The target is NADH:ubiquinone oxidoreductase subunit AB1b from Euteleostomi.

Target sequence: MCRKIPSVGVLCRQYGDLPPLTLETIKERVMYVLKLYDKINPEKLQTSSHFMKDLGLDSLDQVEIIMAMEDEFGFEIPDAEAEKLMTPEEIVQYIADKKDVYE

Starting antibody Fv, numbered sequentially along each chain: VH: EVQLQQSGAELVKPGASVKLSCKASGYTKTLRIAHWVKQRPGQGLEWIGLIYTGLGYIYYNEKFKTRATLTVDKSSSTAYMQLSSLTSEDSAVYYCARLSVKRFIRYLDVWGTGTTVTVSS VL: QIVLTQSPALMAASPGEKVTITCSVSSSISTSNLHWYQQKSETSPKPWIYGTSNLASGVPIRFSGSGSGTSYSLTISSLEAEDAATYYCQQRYEYPLTFGGGTKLEIK

Predicted starting complex, target first:
């Protein structure tokens, strides 16, 4: 039985049920994945933080982040749309829209 | 020109553990996403899981999750796979393979030379 | 999980013949997520065709790929001796990633 861990979706997903998708659980999972990245200073990480301007990441890092989000949420993000996602909140909103999550 | 260097062959007893390594030649950061694949003689390819060497994000095939552990040394971008509680069914060649972050279409573009693990009773 | 079924499992053909290997997928996937690998005896797999129809670097133009939905194929327009190998299809549409069982191609 998988223990409910809001910020660690990988363990729950691999053994069964994940928390329901809500705007809050999407945000929690997005922020968790980003906090794993040691190039990101957690003191500077906010939902509005721009990956390049605020966090000092490059375009290859941004591609890697988007690929990790695809893996976490289990769907593909077309490259033309993916290249526009530069903050955690943009990623959260994109996933919410694609998964028909409104709350 | 990029090659994935894998650790040498292992001969181990049932019940033991083995830890395999995978590192890209040249630039240490060319292996950003490492996949692990098992191939038993006479059987096809079986996916074990992946790890992001910078992010540390890990995703396991459920079949292997209880016995496989993927880790990374982020300073060298070396990926590791530990497989525990070995049985004869684990005798196989284990490949690491890179998933490139530079392409729209994603495939395993560089494969390591493989590590042969032999579990003998 | 998505099952890939390759046909035939084993085949032999003469130099110059047209060869077609099929990969049947248990549910519809996008064409960008179906790949082919070539593996010769005692060596690692090599990327061969990616995204259904794109040739990997160094792959001869006699190779082609096609398909959509649940049905994909790899075709060699005129077989050469160096093409003897096992060919695996692979999907990266959903986890776990899965491979076909392989098609071993031998030269008569």
């Amino acid at each position: 039985m998988c223990r409910k861990i809001p910020s660690v979706g990988v363990l729950c997903r691999q053994y069964g049920d994940l928390p329901p998708l809500t705007l809050e659980t999407i945000k929690e999972r997005v922020m968790y994945v980003l906090k794993l990245y040691d190039k990101i200073n957690p003191e500077k990480l906010q939902t509005s933080s721009h990956f390049m301007k605020d966090l000092g990441l490059d375009s290859l890092d941004q591609v890697e982040i988007i690929m990790a989000m695809e893996d976490e949420f289990g769907f593909e993000i077309p490259d033309a749309e993916a290249e526009k996602l530069m903050t955690p909140e943009e990623i959260v909103q994109y996933i919410a829209d694609k998964k028909d999550v409104y709350e | 020109e990029v090659q994935l260097q894998q650790s040498g062959a292992e001969l181990v007893k049932p019940g033991a553990s083995v830890k395999l390594s995978c590192k890209a030649s040249g630039y240490t950061k060319t292996l950003r996403i490492a996949h692990w694949v098992k191939q038993r003689p006479g059987q096809g390819l079986e996916w074990i899981g992946l790890i992001y060497t910078g992010l540390g994000y890990i995703y396991y095939n459920e079949k292997f999750k209880t016995r496989a552990t993927l880790t990374v040394d982020k300073s060298s971008s070396t990926a590791y796979m530990q497989l525990s509680s070995l049985t004869s069914e684990d005798s196989a060649v284990y490949y690491c393979a890179r998933l490139s972050v530079k392409r729209f279409i994603r495939y395993l573009d560089v494969w390591g030379t493989g590590t042969t693990v032999t579990v003998s009773s | 999980q998505i099952v890939l079924t390759q046909s035939p499992a084993l085949m032999a053909a003469s130099p110059g013949e047209k060869v077609t290997i099929t990969c049947s997928v248990s549910s519809s996937i996008s064409t960008s997520n179906l790949h082919w690998y070539q593996q010769k005896s005692e060596t690692s797999p090599k990327p061969w065709i990616y995204g259904t129809s794109n040739l990997a670097s160094g792959v001869p133009i006699r190779f082609s790929g096609s398909g959509s939905g649940t049905s994909y194929s790899l075709t060699i327009s005129s077989l050469e001796a160096e093409d003897a190998a096992t060919y695996y299809c692979q999907q990266r549409y959903e986890y776990p990633l899965t491979f076909g069982g392989g098609t071993k191609l031998e030269i008569k």

All structures and mutation effects here are computed, and none comes from experiment.

## Round 1: VH Tyr52Phe

The VH Tyr52Phe variant has lower predicted affinity than its parent, the starting design. In CDR-H2, Tyr52 lies against target Glu64, Met67, Ala68 and Asp71, hydrogen bonding to Asp71 and to the backbone of Met67 and Ala68. The variant cannot be placed reliably, so its contacts are unknown. Phenylalanine keeps the ring but lacks the hydroxyl, which suggests those hydrogen bonds matter.

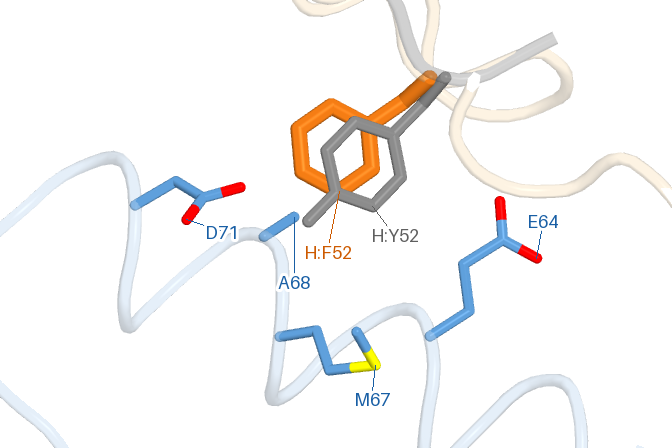
VH Tyr52Phe laid onto the parent's pose by target Glu64, Met67, Ala68 and Asp71, with the old side chain gray, the new one orange and target residues blue. Here and below, any dashes link polar atoms that lie close in one sampled model; the description keeps to bonds found in a majority of the models.

## Round 2: VH Ser100Gly

With VH Ser100Gly, the binder is predicted to bind worse. Ser100, in CDR-H3, only grazes target Met67, and the variant has no dependable pose. So light a contact explains little, though glycine may make the loop too flexible.

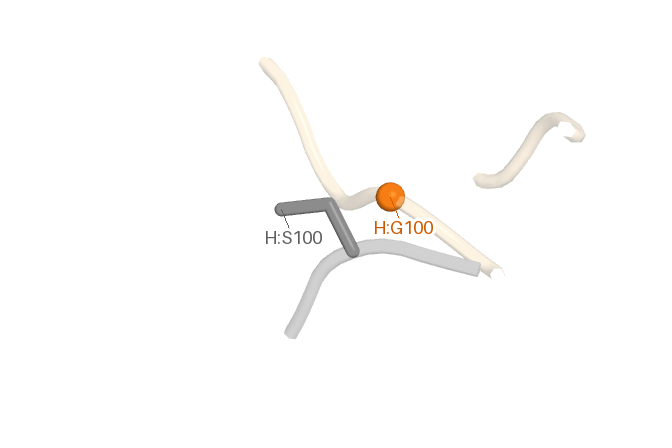
VH Ser100Gly laid onto the parent's pose, with no target residue near enough to draw.

## Round 3: VH Leu99Arg

Here VH Leu99Arg raises predicted binding. Leu99, in CDR-H3, rests on target Met67. Arginine keeps that contact and adds a salt bridge to target Asp71, while VH Arg106 leaves Met67 to pack and pair with target Glu76. A long side chain with a positive tip plausibly suits a methionine surrounded by acids. This variant becomes the parent.

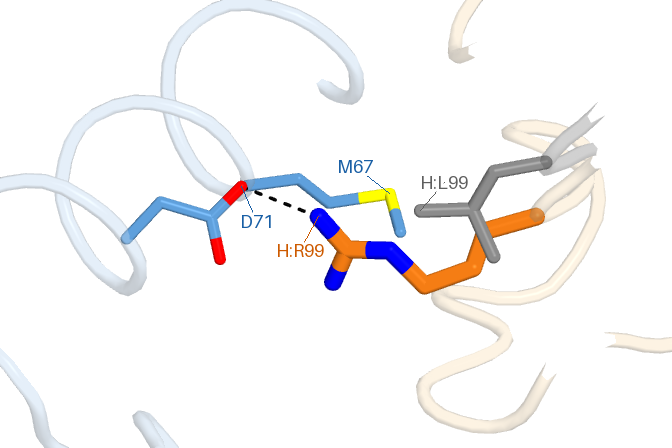
VH Leu99Arg with target Met67 and Asp71.

## Round 4: VH Tyr52Lys

Computed binding falls sharply after VH Tyr52Lys. The tyrosine's packing and hydrogen bonds along the target helix from Glu64 to Asp71 give way to a model too uncertain to read. Lysine could in principle pair with either acid, but positive charge appears to be no substitute for a rigid ring holding a hydroxyl in place.

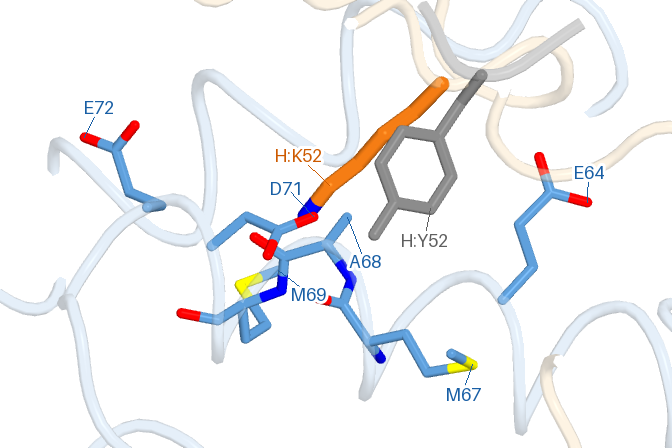
VH Tyr52Lys laid onto the parent's pose, near target Glu64, Met67, Ala68 and Asp71.

## Round 5: VH Tyr57Trp

When VH Tyr57Trp is introduced, predicted binding is greatly weakened. In the parent, this CDR-H2 tyrosine packs against target Val33, Leu36, Ala68 and Glu72, and hydrogen bonds to Glu72. No trustworthy pose emerges with tryptophan. The site seems to need tyrosine's shape and polar tip, which a bulkier indole would not reproduce.

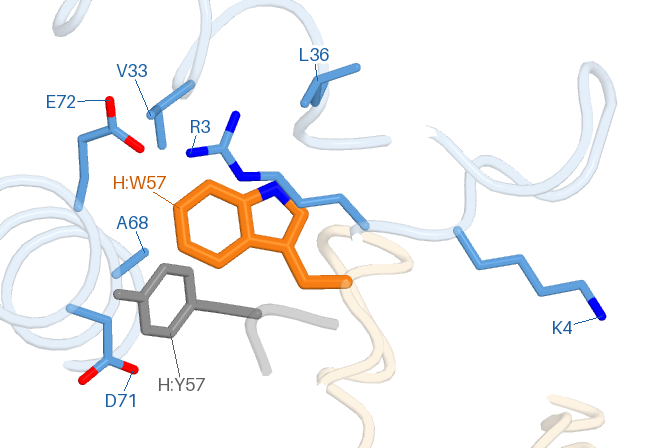
VH Tyr57Trp with target Val33, Leu36, Ala68 and Glu72.

## Round 6: VH Gly54Asn

The VH Gly54Asn variant has higher predicted affinity than the parent. Gly54, in CDR-H2, only brushes target Tyr37, Asp38 and Glu64. Asparagine packs against Tyr37 and hydrogen bonds to it, so a small amide probably makes use of space that glycine leaves empty. The mutation is carried forward alongside VH Arg99.

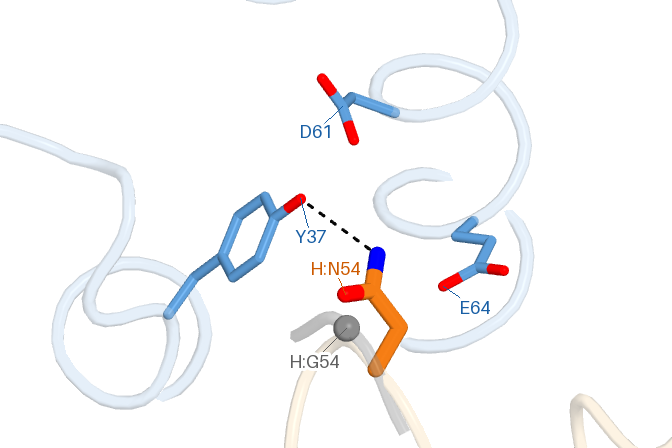
VH Gly54Asn with target Tyr37, Asp61 and Glu64.

## Round 7: VH Tyr57Pro

With VH Tyr57Pro, the binder is expected to bind much worse. Tyr57 covers target Val33, Leu36 and Ala68 and here hydrogen bonds to both the side chain and backbone of Glu72. The variant's placement is unresolved. Proline offers neither the reach nor the hydroxyl, and may also distort the CDR-H2 backbone.

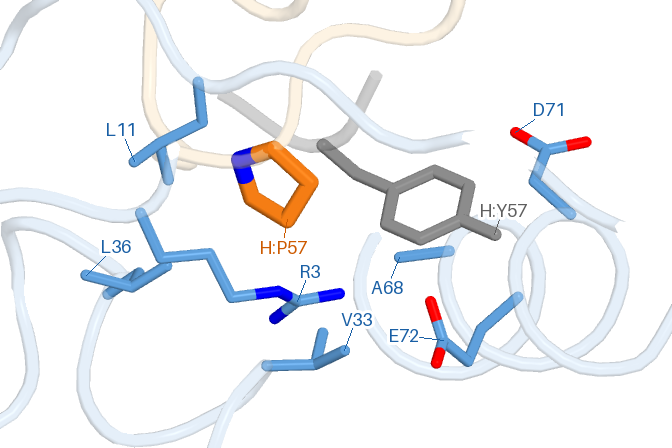
VH Tyr57Pro with target Val33, Leu36, Ala68 and Glu72.

## Round 8: VL Glu94Tyr

Here VL Glu94Tyr raises computed binding. Neither residue makes a lasting target contact from this CDR-L3 position, so contacts do not explain the gain. Removing a negative charge may help against an acidic target, or tyrosine may support the loop. The mutation joins the parent.

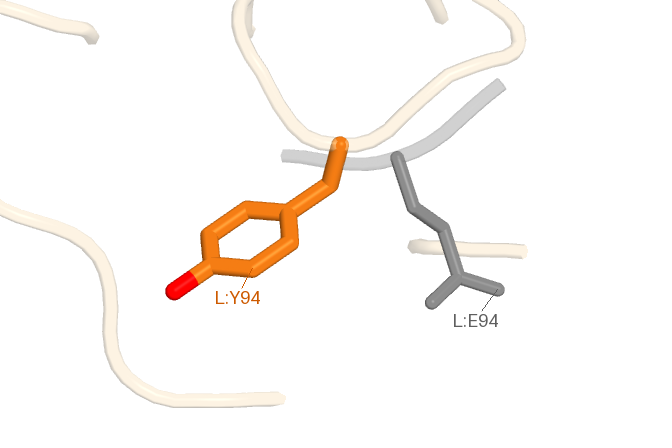
VL Glu94Tyr, with no target residue close enough to show.

## Round 9: VH Gly56Thr

Predicted binding is strongly reduced after VH Gly56Thr. Gly56, in CDR-H2, hydrogen bonds through its backbone to target Arg3, whereas threonine merely skims target Leu36. VH Asn54 gains bonds to target Asp38 and Glu64, but VH Tyr52 loses its packing on Met67, and VH Leu55 loses its backbone bond to Tyr37 and its packing on Glu64. A side chain here seems to disturb how the loop sits.

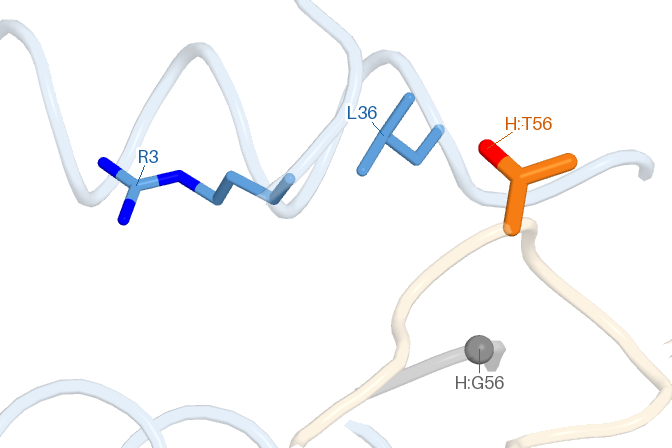
VH Gly56Thr with target Arg3 and Leu36.

## Round 10: VH Gly56Phe

When VH Gly56Phe is introduced, modelled binding is weakened. Phenylalanine trades glycine's bond to target Arg3 for packing on Met1, Cys2, Arg3 and Leu36, plus a backbone bond with Leu36. VH Tyr52 again comes off target Met67, VH Leu55 loses its bond to Tyr37 and its packing on Ile65, and VH Arg32 nears the like-charged target Lys39. The added packing may explain why this costs less than threonine, but it apparently cannot repay the disturbance.

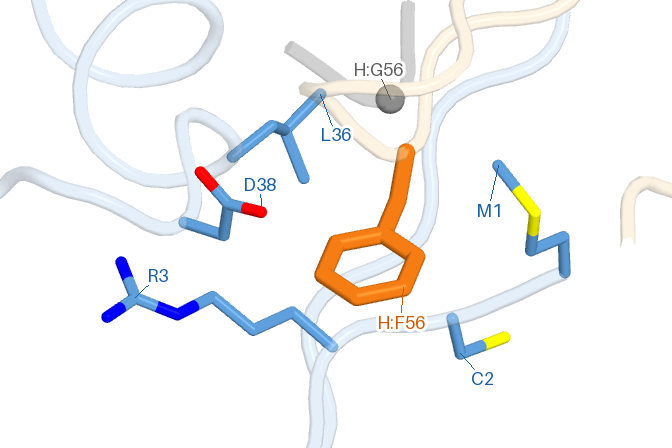
VH Gly56Phe with target Met1, Cys2, Arg3, Leu36 and Asp38.

## Round 11: VH Leu55Ile

The VH Leu55Ile variant has far lower predicted affinity. Leu55, in CDR-H2, nestles among target Tyr37, Glu64, Ile65 and Ala68, with backbone hydrogen bonds to Tyr37 and Glu64. Isoleucine keeps most of this but loses the Ala68 contact and the bond to Glu64. The penalty is large for an isomer, suggesting that branching next to the backbone fills this hollow poorly.

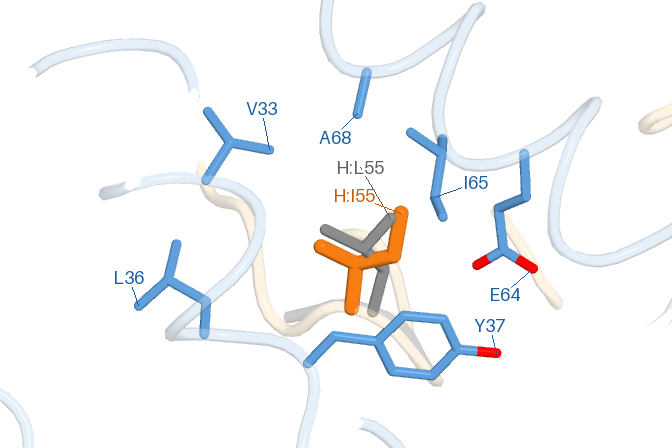
VH Leu55Ile with target Tyr37, Glu64, Ile65 and Ala68.

## Round 12: VH Tyr57Leu

With VH Tyr57Leu, the binder ends up binding much worse in the prediction. Leucine still meets target Val33 and Leu36 but gives up Ala68 and Glu72, and the pose shifts. VH Tyr59 takes over hydrogen bonding to Glu72, while VH Tyr52 loses packing on target Met67 and VH Leu55 and Gly56 lose their bonds to Tyr37 and Arg3. Hydrophobic contact alone seems insufficient to anchor the loop.

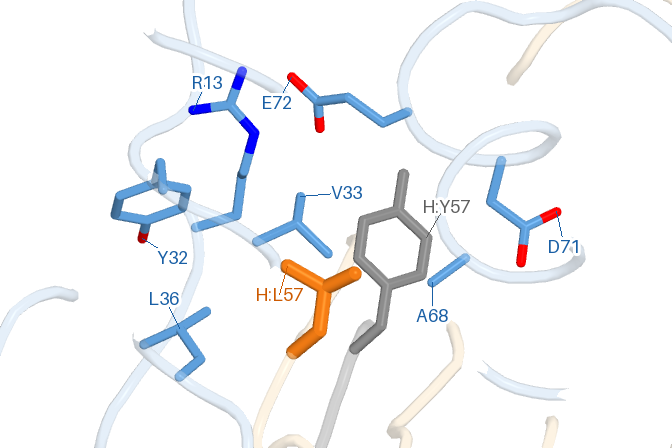
VH Tyr57Leu with target Val33, Leu36, Ala68 and Glu72.

## Round 13: VH Tyr52Trp

Here VH Tyr52Trp greatly lowers predicted binding. As with phenylalanine and lysine, there is no reliable pose to compare with tyrosine's contacts on target Glu64, Met67, Ala68 and Asp71. Tryptophan is aromatic and can donate a hydrogen bond, but its larger ring puts the donor elsewhere. The site probably needs tyrosine's exact geometry.

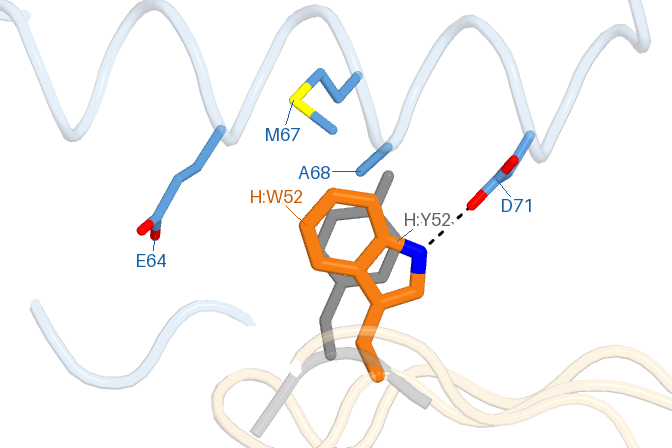
VH Tyr52Trp with target Glu64, Met67, Ala68 and Asp71.

## Round 14: VH Leu50Lys

Computed binding drops steeply after VH Leu50Lys. Leu50, in CDR-H2, has only glancing contact with target Asp71, and lysine forms a salt bridge to it. However, VH Leu55 comes off target Glu64, and VH Gly56 and Ile58 lose their contacts with target Arg3. Leucine may support the loop from beneath, and the salt bridge may not offset the cost of burying a charge.

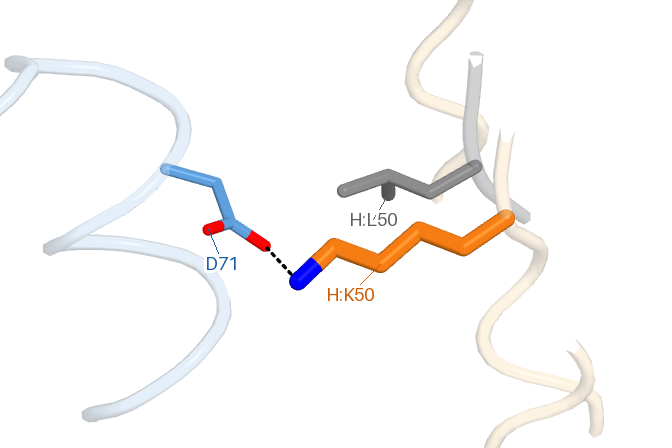
VH Leu50Lys with target Asp71.

## Round 15: VH Ile33Val

When VH Ile33Val is introduced, predicted binding is weakened. Ile33, in CDR-H1, packs on target Met67, which the shorter valine scarcely reaches. VH Arg103 gains contacts with target Met67, Glu70 and Ile77, while VH Val101 leaves Leu60 and VH Leu55 loses its backbone bond to Tyr37. Isoleucine's extra carbon likely matters for a snug fit on the methionine.

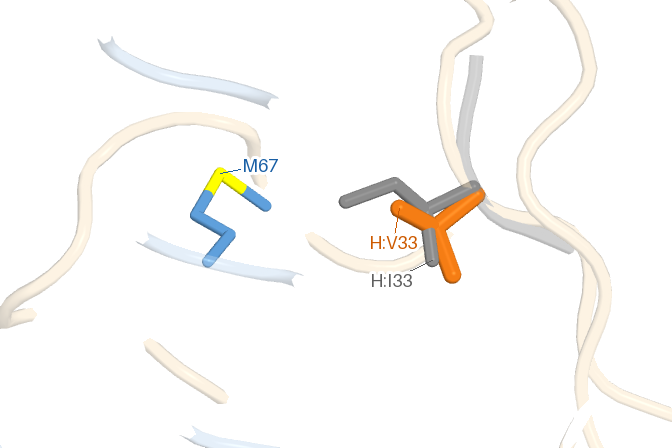
VH Ile33Val with target Met67.

## Round 16: VH Leu55Ala

The VH Leu55Ala variant has much lower computed affinity. Of leucine's partners, target Tyr37, Glu64, Ile65 and Ala68, alanine keeps only Tyr37, and the backbone bonds disappear. VH Asn54 gains bonds to target Asp38 and Glu64, but VH Ile58 leaves Arg3 and VL Asn33 loses its bond to Glu76. Together with isoleucine, this suggests the hollow needs both leucine's size and its shape.

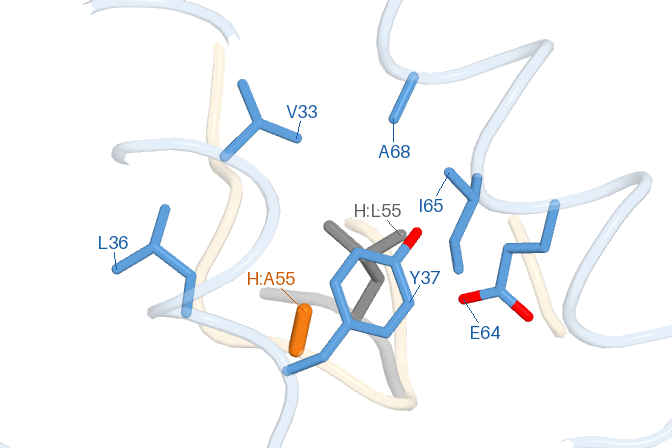
VH Leu55Ala with target Tyr37, Glu64, Ile65 and Ala68.

## Round 17: VH Phe104Asp

With VH Phe104Asp, the binder is predicted to bind better. Phe104, in CDR-H3, lies against target Asp79, while aspartate makes no persistent target contact. Neighboring VH Arg103 now packs on target Met67, forms a salt bridge with Glu70 and hydrogen bonds to the Ile77 backbone. VH Arg99 loses its salt bridge to Asp71, and VH Leu55 its backbone bond to Tyr37. The gain may come from freeing Arg103, although similar contacts did not rescue Ile33Val. The mutation is kept.

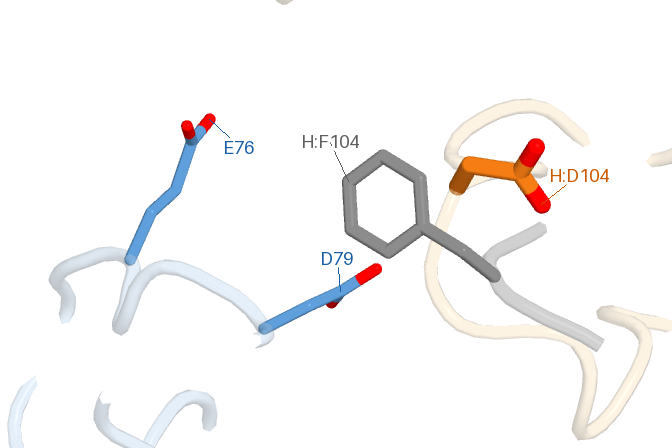
VH Phe104Asp with target Glu76 and Asp79.

## Final design

The best design carries VH Gly54Asn + Leu99Arg + Phe104Asp and VL Glu94Tyr. It is predicted to bind far better than the start, with a confidently modelled interface.

Final sequence: VH: EVQLQQSGAELVKPGASVKLSCKASGYTKTLRIAHWVKQRPGQGLEWIGLIYTNLGYIYYNEKFKTRATLTVDKSSSTAYMQLSSLTSEDSAVYYCARRSVKRDIRYLDVWGTGTTVTVSS VL: QIVLTQSPALMAASPGEKVTITCSVSSSISTSNLHWYQQKSETSPKPWIYGTSNLASGVPIRFSGSGSGTSYSLTISSLEAEDAATYYCQQRYYYPLTFGGGTKLEIK

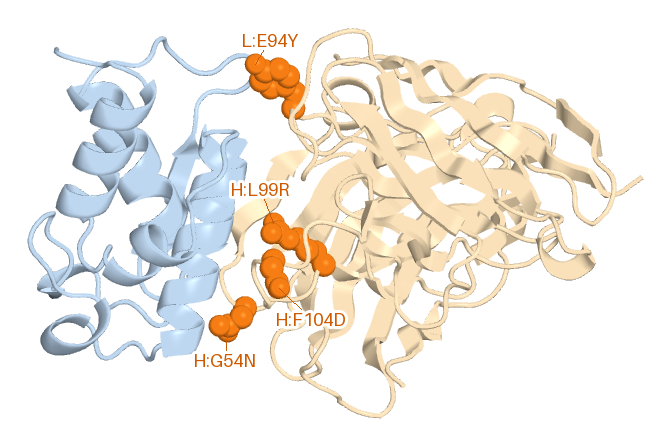
The final complex, with the target pale blue, the binder pale orange and the side chains that differ from the start as orange spheres.

## What the target wants

The predictions favor a closely fitted CDR-H2: VH Tyr52 against target Met67, Ala68 and Asp71, VH Leu55 against Tyr37 and Ile65, and VH Tyr57 spanning Val33, Leu36, Ala68 and Glu72. Every replacement tried at these positions lowers predicted binding, even the conservative ones. The loop also does best with a small amide at VH 54 to meet target Tyr37, glycine at VH 56 and leucine at VH 50.

Around target Met67, the models favor full-length aliphatic packing from VH Ile33 and arginine at VH 99. Arginines also serve the surrounding acids in the final model: VH Arg32 pairs with target Glu64, VH Arg103 with Glu70 and Asp79, VH Arg106 with Glu70 and Glu76, and VL Arg92 with Asp71, though none of these is tested by mutation. Aspartate at VH 104 and tyrosine at VL 94 are preferred without steady target contact, so their benefit is probably indirect.

The predictions argue against glycine at VH 100, a shorter side chain at VH 33, threonine or phenylalanine at VH 56, and lysine at VH 50 or 52. Even on this acidic surface, added positive charge appears to help only where it leaves the fit of CDR-H2 intact.